Side-chain substitutions in a minibinder for a cobalamin biosynthesis protein

Target, the bifunctional adenosylcobalamin biosynthesis protein from Rhodobacterales: MTISFFIGGARSGKSKSAEIHTLKFGSPATYIATCEVLDEEMAQRVKKHQARRDESWSTLFTPLNLTNELRKIGSNGPILVDCLTLWLSNHLLKKNDLEREIDELANSLKNSNANIVLVSNEVGTGIVPDNALAREFRDNAGFMNQKIASVSDEVYWVVAGIQTQIK

Starting minibinder, 89 residues: QKNFSKAFIEDFPDDVDPEVIELGNKLLDKGFEILMIYSDLYIKGKPYYVYKVIVEHKGKAFKFEKIADDFSEDDAIEGIKEFLRELLQ

The binder lays three strands across the target. Its first strand runs from a hydrophobic patch at target L133 and F137, past L86, to a polar stretch around target R11, K14 and E19. All structures and outcomes here come from computation, not from binding measurements. Each step makes substitutions in the parent, the best binder so far, and is compared with it.

Step 1. What does K52F+A68E do?

Result: The variant is expected to be a much weaker binder. Binder K52, on the second strand, hydrogen-bonds to target S89 and N90. Phenylalanine still touches S89 but has no polar group to make these bonds. That loss is a plausible cause, although the change at 68, which only grazes target M42, may contribute.

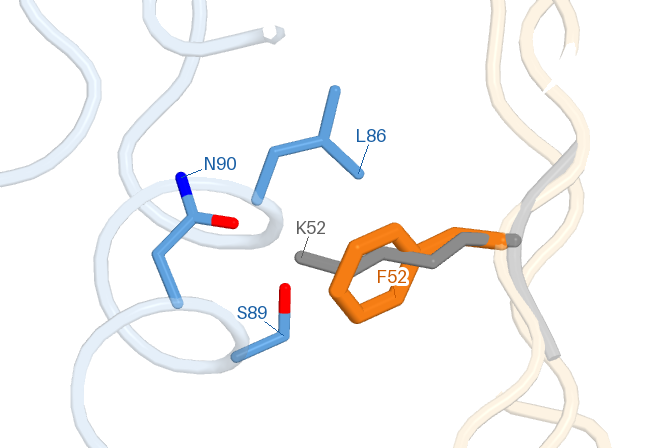
K52F beside target L86, S89 and N90, with the old side chain gray, the new one orange and target residues blue. In every panel, a dashed line is a polar contact in that particular model; the text counts only contacts that most of the models share.

Step 2. How does E33Q+S72T fare?

Result: Predicted binding is about the same. On the first strand, glutamine keeps glutamate's hydrogen bond to the backbone of target L133 and adds one to that of A132, as its amide allows. Position 72 remains peripheral, and some contacts elsewhere disappear.

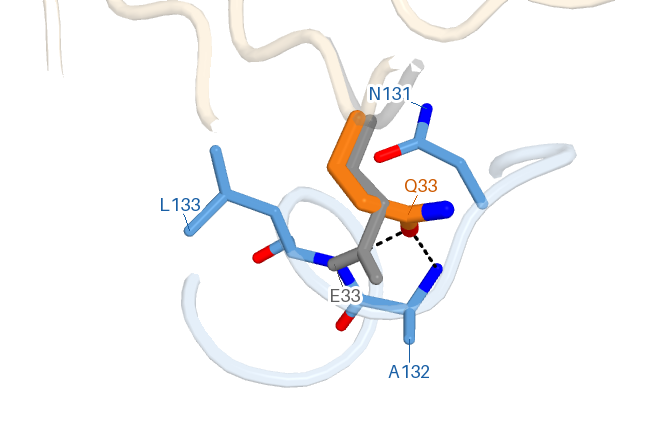
E33Q with target N131, A132 and L133.

Step 3. What follows from F12A+K44E?

Result: The prediction is essentially unchanged. Loop position 12 has no stable contact either way. In the turn between the first two strands, E44 forms a salt bridge with target R52 but gives up lysine's contacts with target E19, Q50 and W57, apparently an even trade.

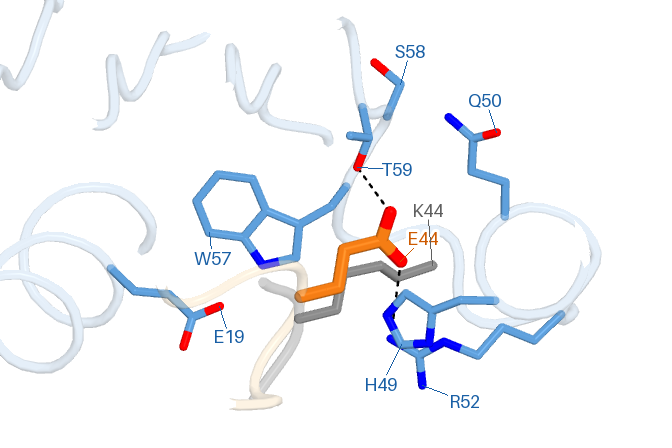
K44E with target E19, H49, Q50, R52 and W57.

Step 4. What about S39L+Y42K+K46R+Y49W?

Result: This variant is predicted to bind far worse. No reliable bound arrangement emerges, so its contacts cannot be read. In the parent, these positions meet target L86, the S15–E19 stretch, H49 and R11, respectively. Larger side chains at 39 and 49 might crowd the interface, but no culprit is isolated.

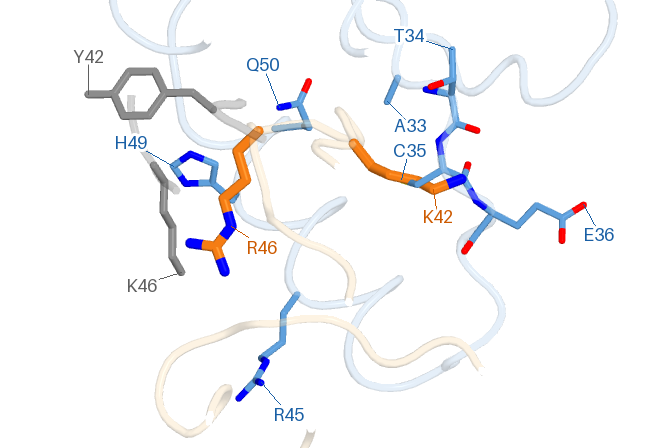
Y42K and K46R, overlaid on the parent's pose, near target C35, E36, R45 and H49.

Step 5. Does F4Y+E10P+Y42R+D69L change the picture?

Result: It comes out level with the parent in the prediction. Binder R42 pairs with target E19 but also approaches the positive K16. The substitution at 4 loses packing on target I127, the one at 69 loses a salt bridge to target R45, and P10 reaches target G126. Gains and losses may cancel.

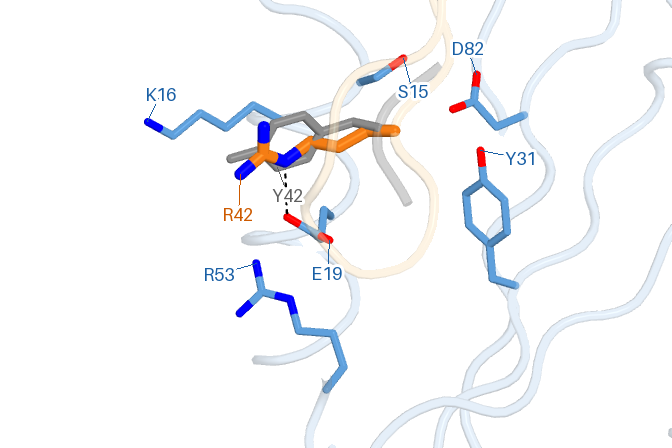
Y42R with target S15, K16, E19, Y31 and D82.

Step 6. How does E10S+L28S+I37Y+Y42F compare?

Result: The combination is computed to be unfavorable. Binder F42 preserves tyrosine's packing, S10 makes little contact, and S28 in the first helix loses touch with target N131. Y37 adds hydrogen bonds to target T85 and N121, yet nearby binder S39 and D40 lose contacts. The bulky ring may disturb how the strand sits.

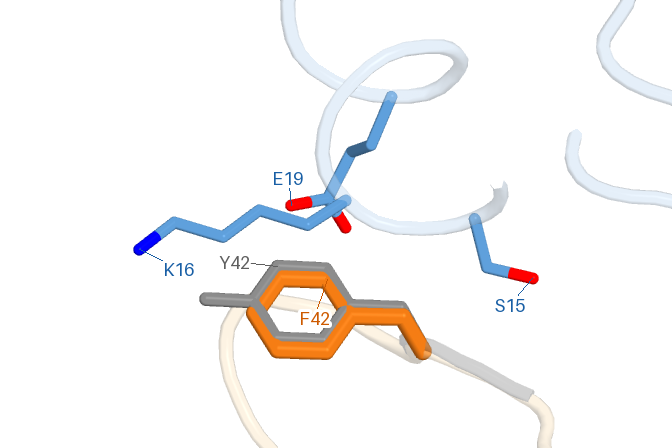
Y42F against target S15, K16 and E19.

Step 7. What happens with L35V+I37Y+V50A+E56D?

Result: A weaker binder is expected. Binder V35 keeps its hydrophobic partners, but Y37 leaves target F137, and the smaller A50 loses target C35. D56 keeps the salt bridge to target K95 without packing on L133. As in the previous variant with Y37, binder S39 loses target L86, again suggesting a poor fit.

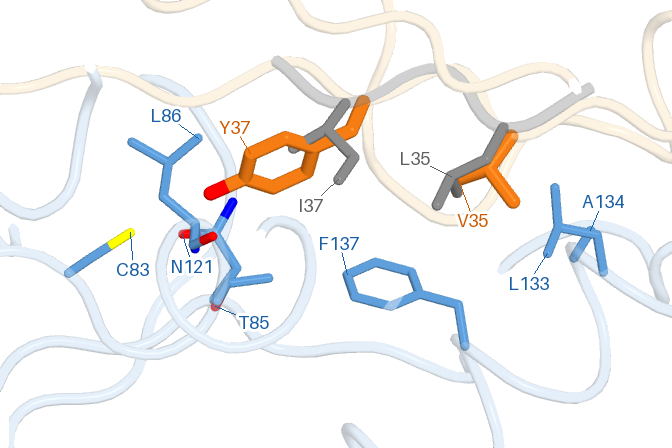
L35V and I37Y among target T85, L86, L133, A134 and F137.

Step 8. Where does Y49F+E56Q+E65K+E73R land?

Result: It comes out behind in the prediction. On the third strand, K65 turns a like-charge encounter with target E36 into a salt bridge. However, binder positions 49 and 73 both lose target R11, and Q56 reduces the salt bridge with target K95 to a hydrogen bond. The losses around R11 may outweigh the new pair.

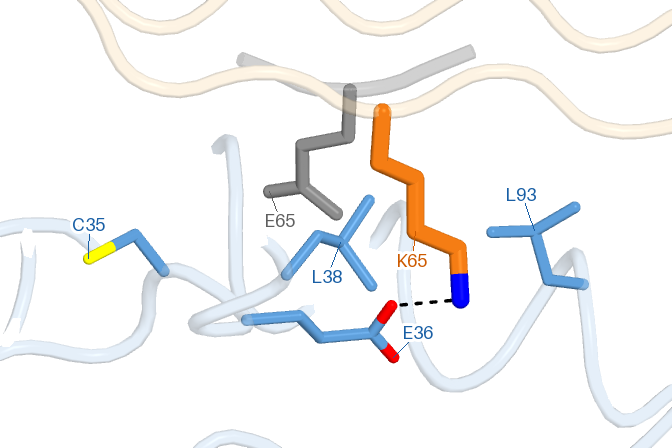
E65K near target C35, E36, L38 and L93.

Step 9. What does S5R+K44E do?

Result: No clear change in binding is predicted. Binder R5 loses serine's contacts with target I127 and D130. E44 hydrogen-bonds to target H49, but this time lies near the acidic target D54 and makes no salt bridge. The turn seems to have several possible arrangements.

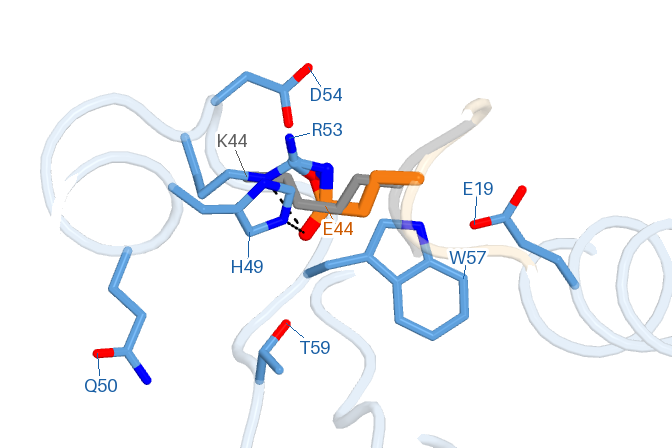
K44E with target E19, H49, R53, D54 and W57.

Step 10. How does E10I+K44E fare?

Result: The variant is predicted to bind better, and becomes the parent. Loop residue E10 had no stable partner, whereas isoleucine packs on target F137, and binder A7 now meets target P129. E44 pairs with target R52 and hydrogen-bonds to T59. Since K44E brought no gain in two other pairings, covering the aromatic F137 is the likelier explanation, though E10I is never tested alone.

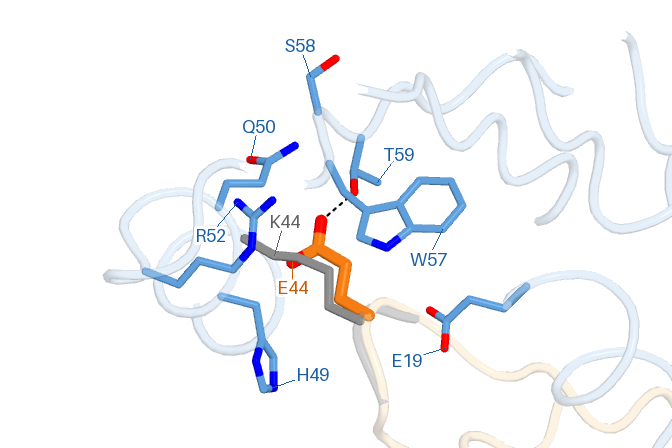
K44E with target E19, R52, W57 and T59.

Step 11. What is the effect of Y42V+E44Q+E65R+E73K?

Result: The effect is computed to be unfavorable. Binder V42 loses the ring's packing on target S15, K16 and E19, and Q44 loses the bridge to target R52. R65 pairs with target E36, but K73, in the second helix, puts a positive charge beside target R11. Repulsion there and lost packing could both matter.

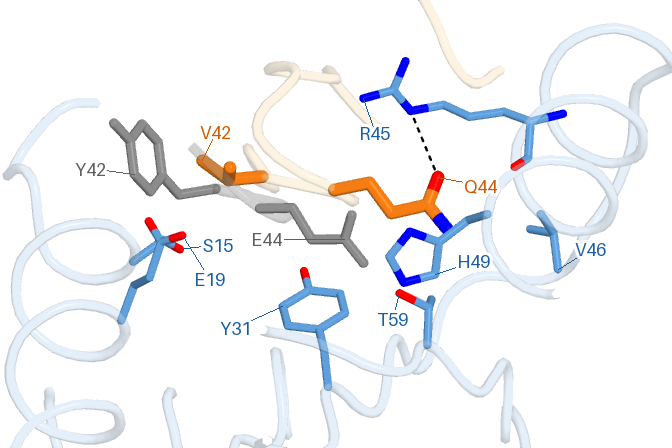
E44Q and Y42V near target S15, E19, Y31 and H49.

Step 12. What about F8H+D11K+I43S+Y49M?

Result: This design is predicted to bind worse. Binder D11 had hydrogen-bonded to target N121 and the backbone of A10, while lysine finds no lasting partner. S43 trades packing on target Y31 for a bond to H49. H8 gains contact with target P129, and M49 with target A10 and R11, apparently too little to compensate.

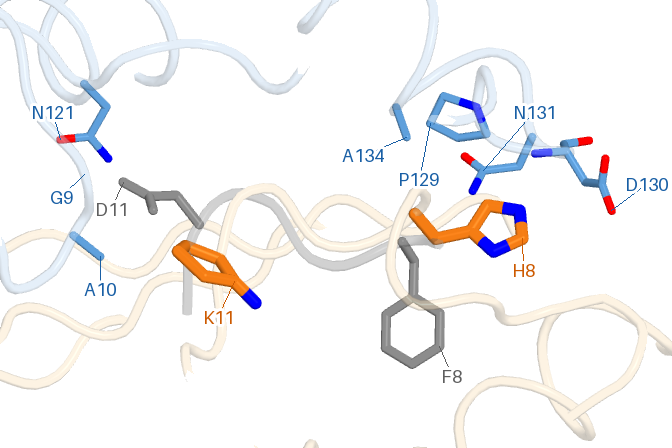
D11K and F8H near target G9, A10, N121 and P129.

Step 13. How does E44G+E65S compare?

Result: The two designs are about even in the prediction. Glycine gives up the bridge to target R52, while its backbone bonds to target Q50 and R53. Binder S65 removes the like charge beside target E36 and touches L38. Neither glutamate appears essential, though the changes could offset each other.

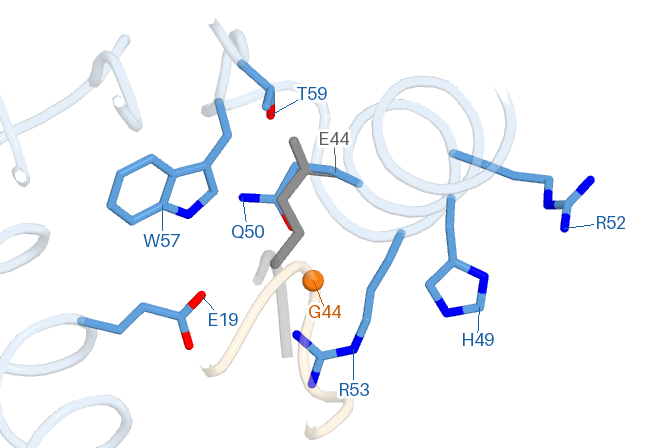
E44G with target E19, Q50, R52 and R53.

Step 14. What follows from I9M+E33Q+I67L+S72T?

Result: A stronger binder is expected, and all four substitutions pass into the new parent. Binder Q33 again bonds to the backbone of target A132 and L133. L67 keeps target M42 but loses C35, while positions 9 and 72 have no stable target contact. E33Q+S72T made no difference on the earlier parent, and the contacts do not clearly explain the gain.

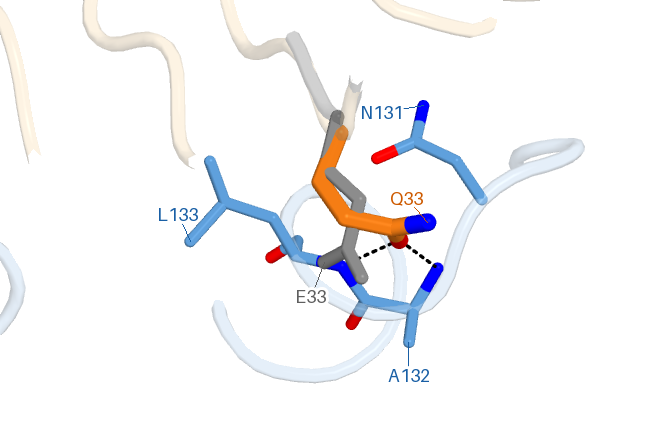
E33Q beside target N131, A132 and L133.

Step 15. Where does F8I+Y42W+F62Y+K66R land?

Result: It falls behind in the prediction. Binder W42 retains tyrosine's packing and adds a hydrogen bond to target E19. The other three positions have little target contact before or after. Binder I54 loses its packing on target L133, but the cause of the decline is unclear.

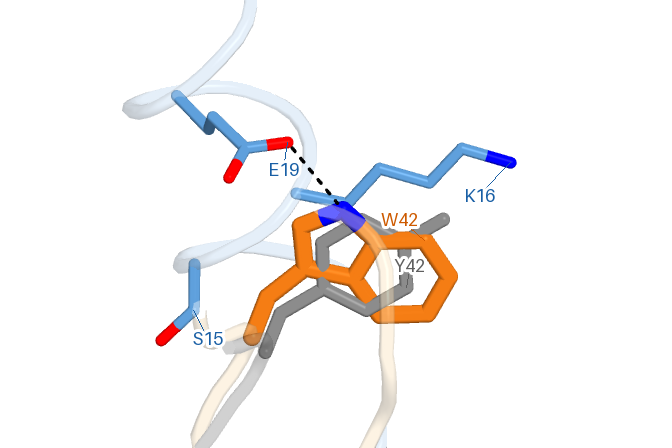
Y42W against target S15, K16 and E19.

Step 16. What happens with I34D+K52V+E56L+K66R?

Result: The set is computed to be strongly unfavorable. Binder V52 cannot hydrogen-bond to target S89 and N90, and L56 loses the bridge to target K95. D34 keeps its backbone bond to target N131, although aspartate generally suits strands poorly, and R66 stays peripheral. Both variants lacking K52 drop sharply, which suggests that its polar tip matters.

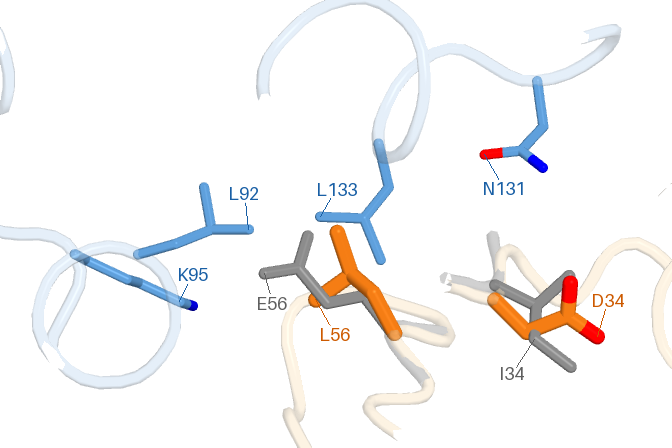
I34D and E56L near target L92, K95, N131 and L133.

Step 17. What does S5R+I34V do?

Result: Predicted binding stays about level. Binder R5 loses a hydrogen bond to target D130, at no evident cost. V34 is branched and suited to strands, like isoleucine, and preserves the backbone bond to target N131.

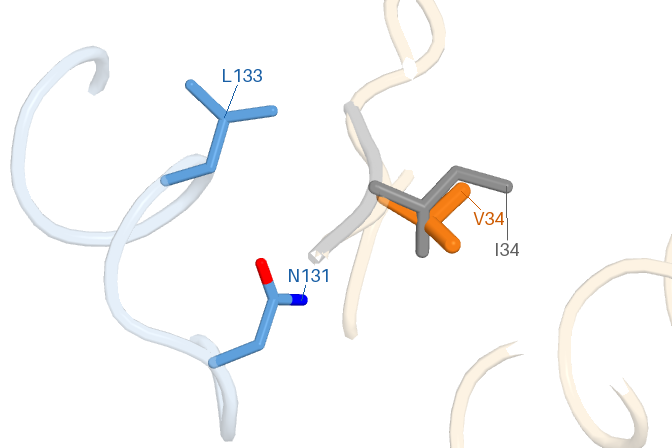
I34V with target N131 and L133.

Step 18. How does I10V+E56Q fare?

Result: The pair is computed to be roughly neutral. Valine still packs on target F137. Binder Q56 loses the bridge to target K95 but keeps its packing on L133, so that charge pair seems dispensable here.

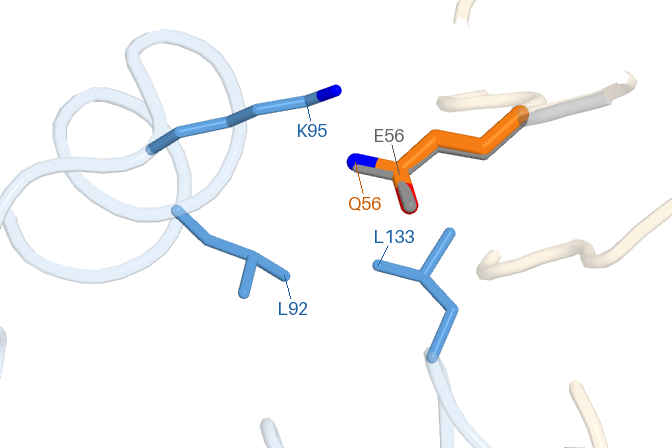
E56Q with target L92, K95 and L133.

The best design overall comes from step 14. It carries I9M+E10I+E33Q+K44E+I67L+S72T, has a confidently modelled interface, and is predicted to bind better than the start.

Final sequence: QKNFSKAFMIDFPDDVDPEVIELGNKLLDKGFQILMIYSDLYIEGKPYYVYKVIVEHKGKAFKFEKLADDFTEDDAIEGIKEFLRELLQ

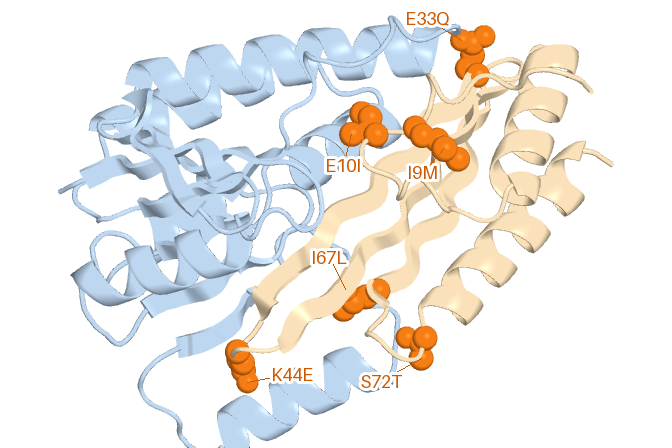
The final complex, with the target pale blue, the binder pale orange and side chains that differ from the start as orange spheres.

The predictions favor a binder that covers target L133 and F137 with aliphatic side chains: leucine at 35, isoleucine at 37 and 54, and isoleucine or valine at 10. Beside this patch, binder Q33 bonds to the target's backbone. In the middle, the favored design keeps S39 and V50 against target L86, with K52 reaching target S89 and N90. Around target R11 and K14, it keeps the acidic D11, D40 and E73, while Y42 lies along target S15, K16 and E19. Binder positions 5 and 44 appear more tolerant.

The predictions argue against a hydrophobic residue at 52, tyrosine at 37, and positive charge at 11 or 73. Pairing a positive residue at 65 with target E36 does not rescue variants that also reverse the charge at 73. Because every step combines substitutions, these preferences remain inferences.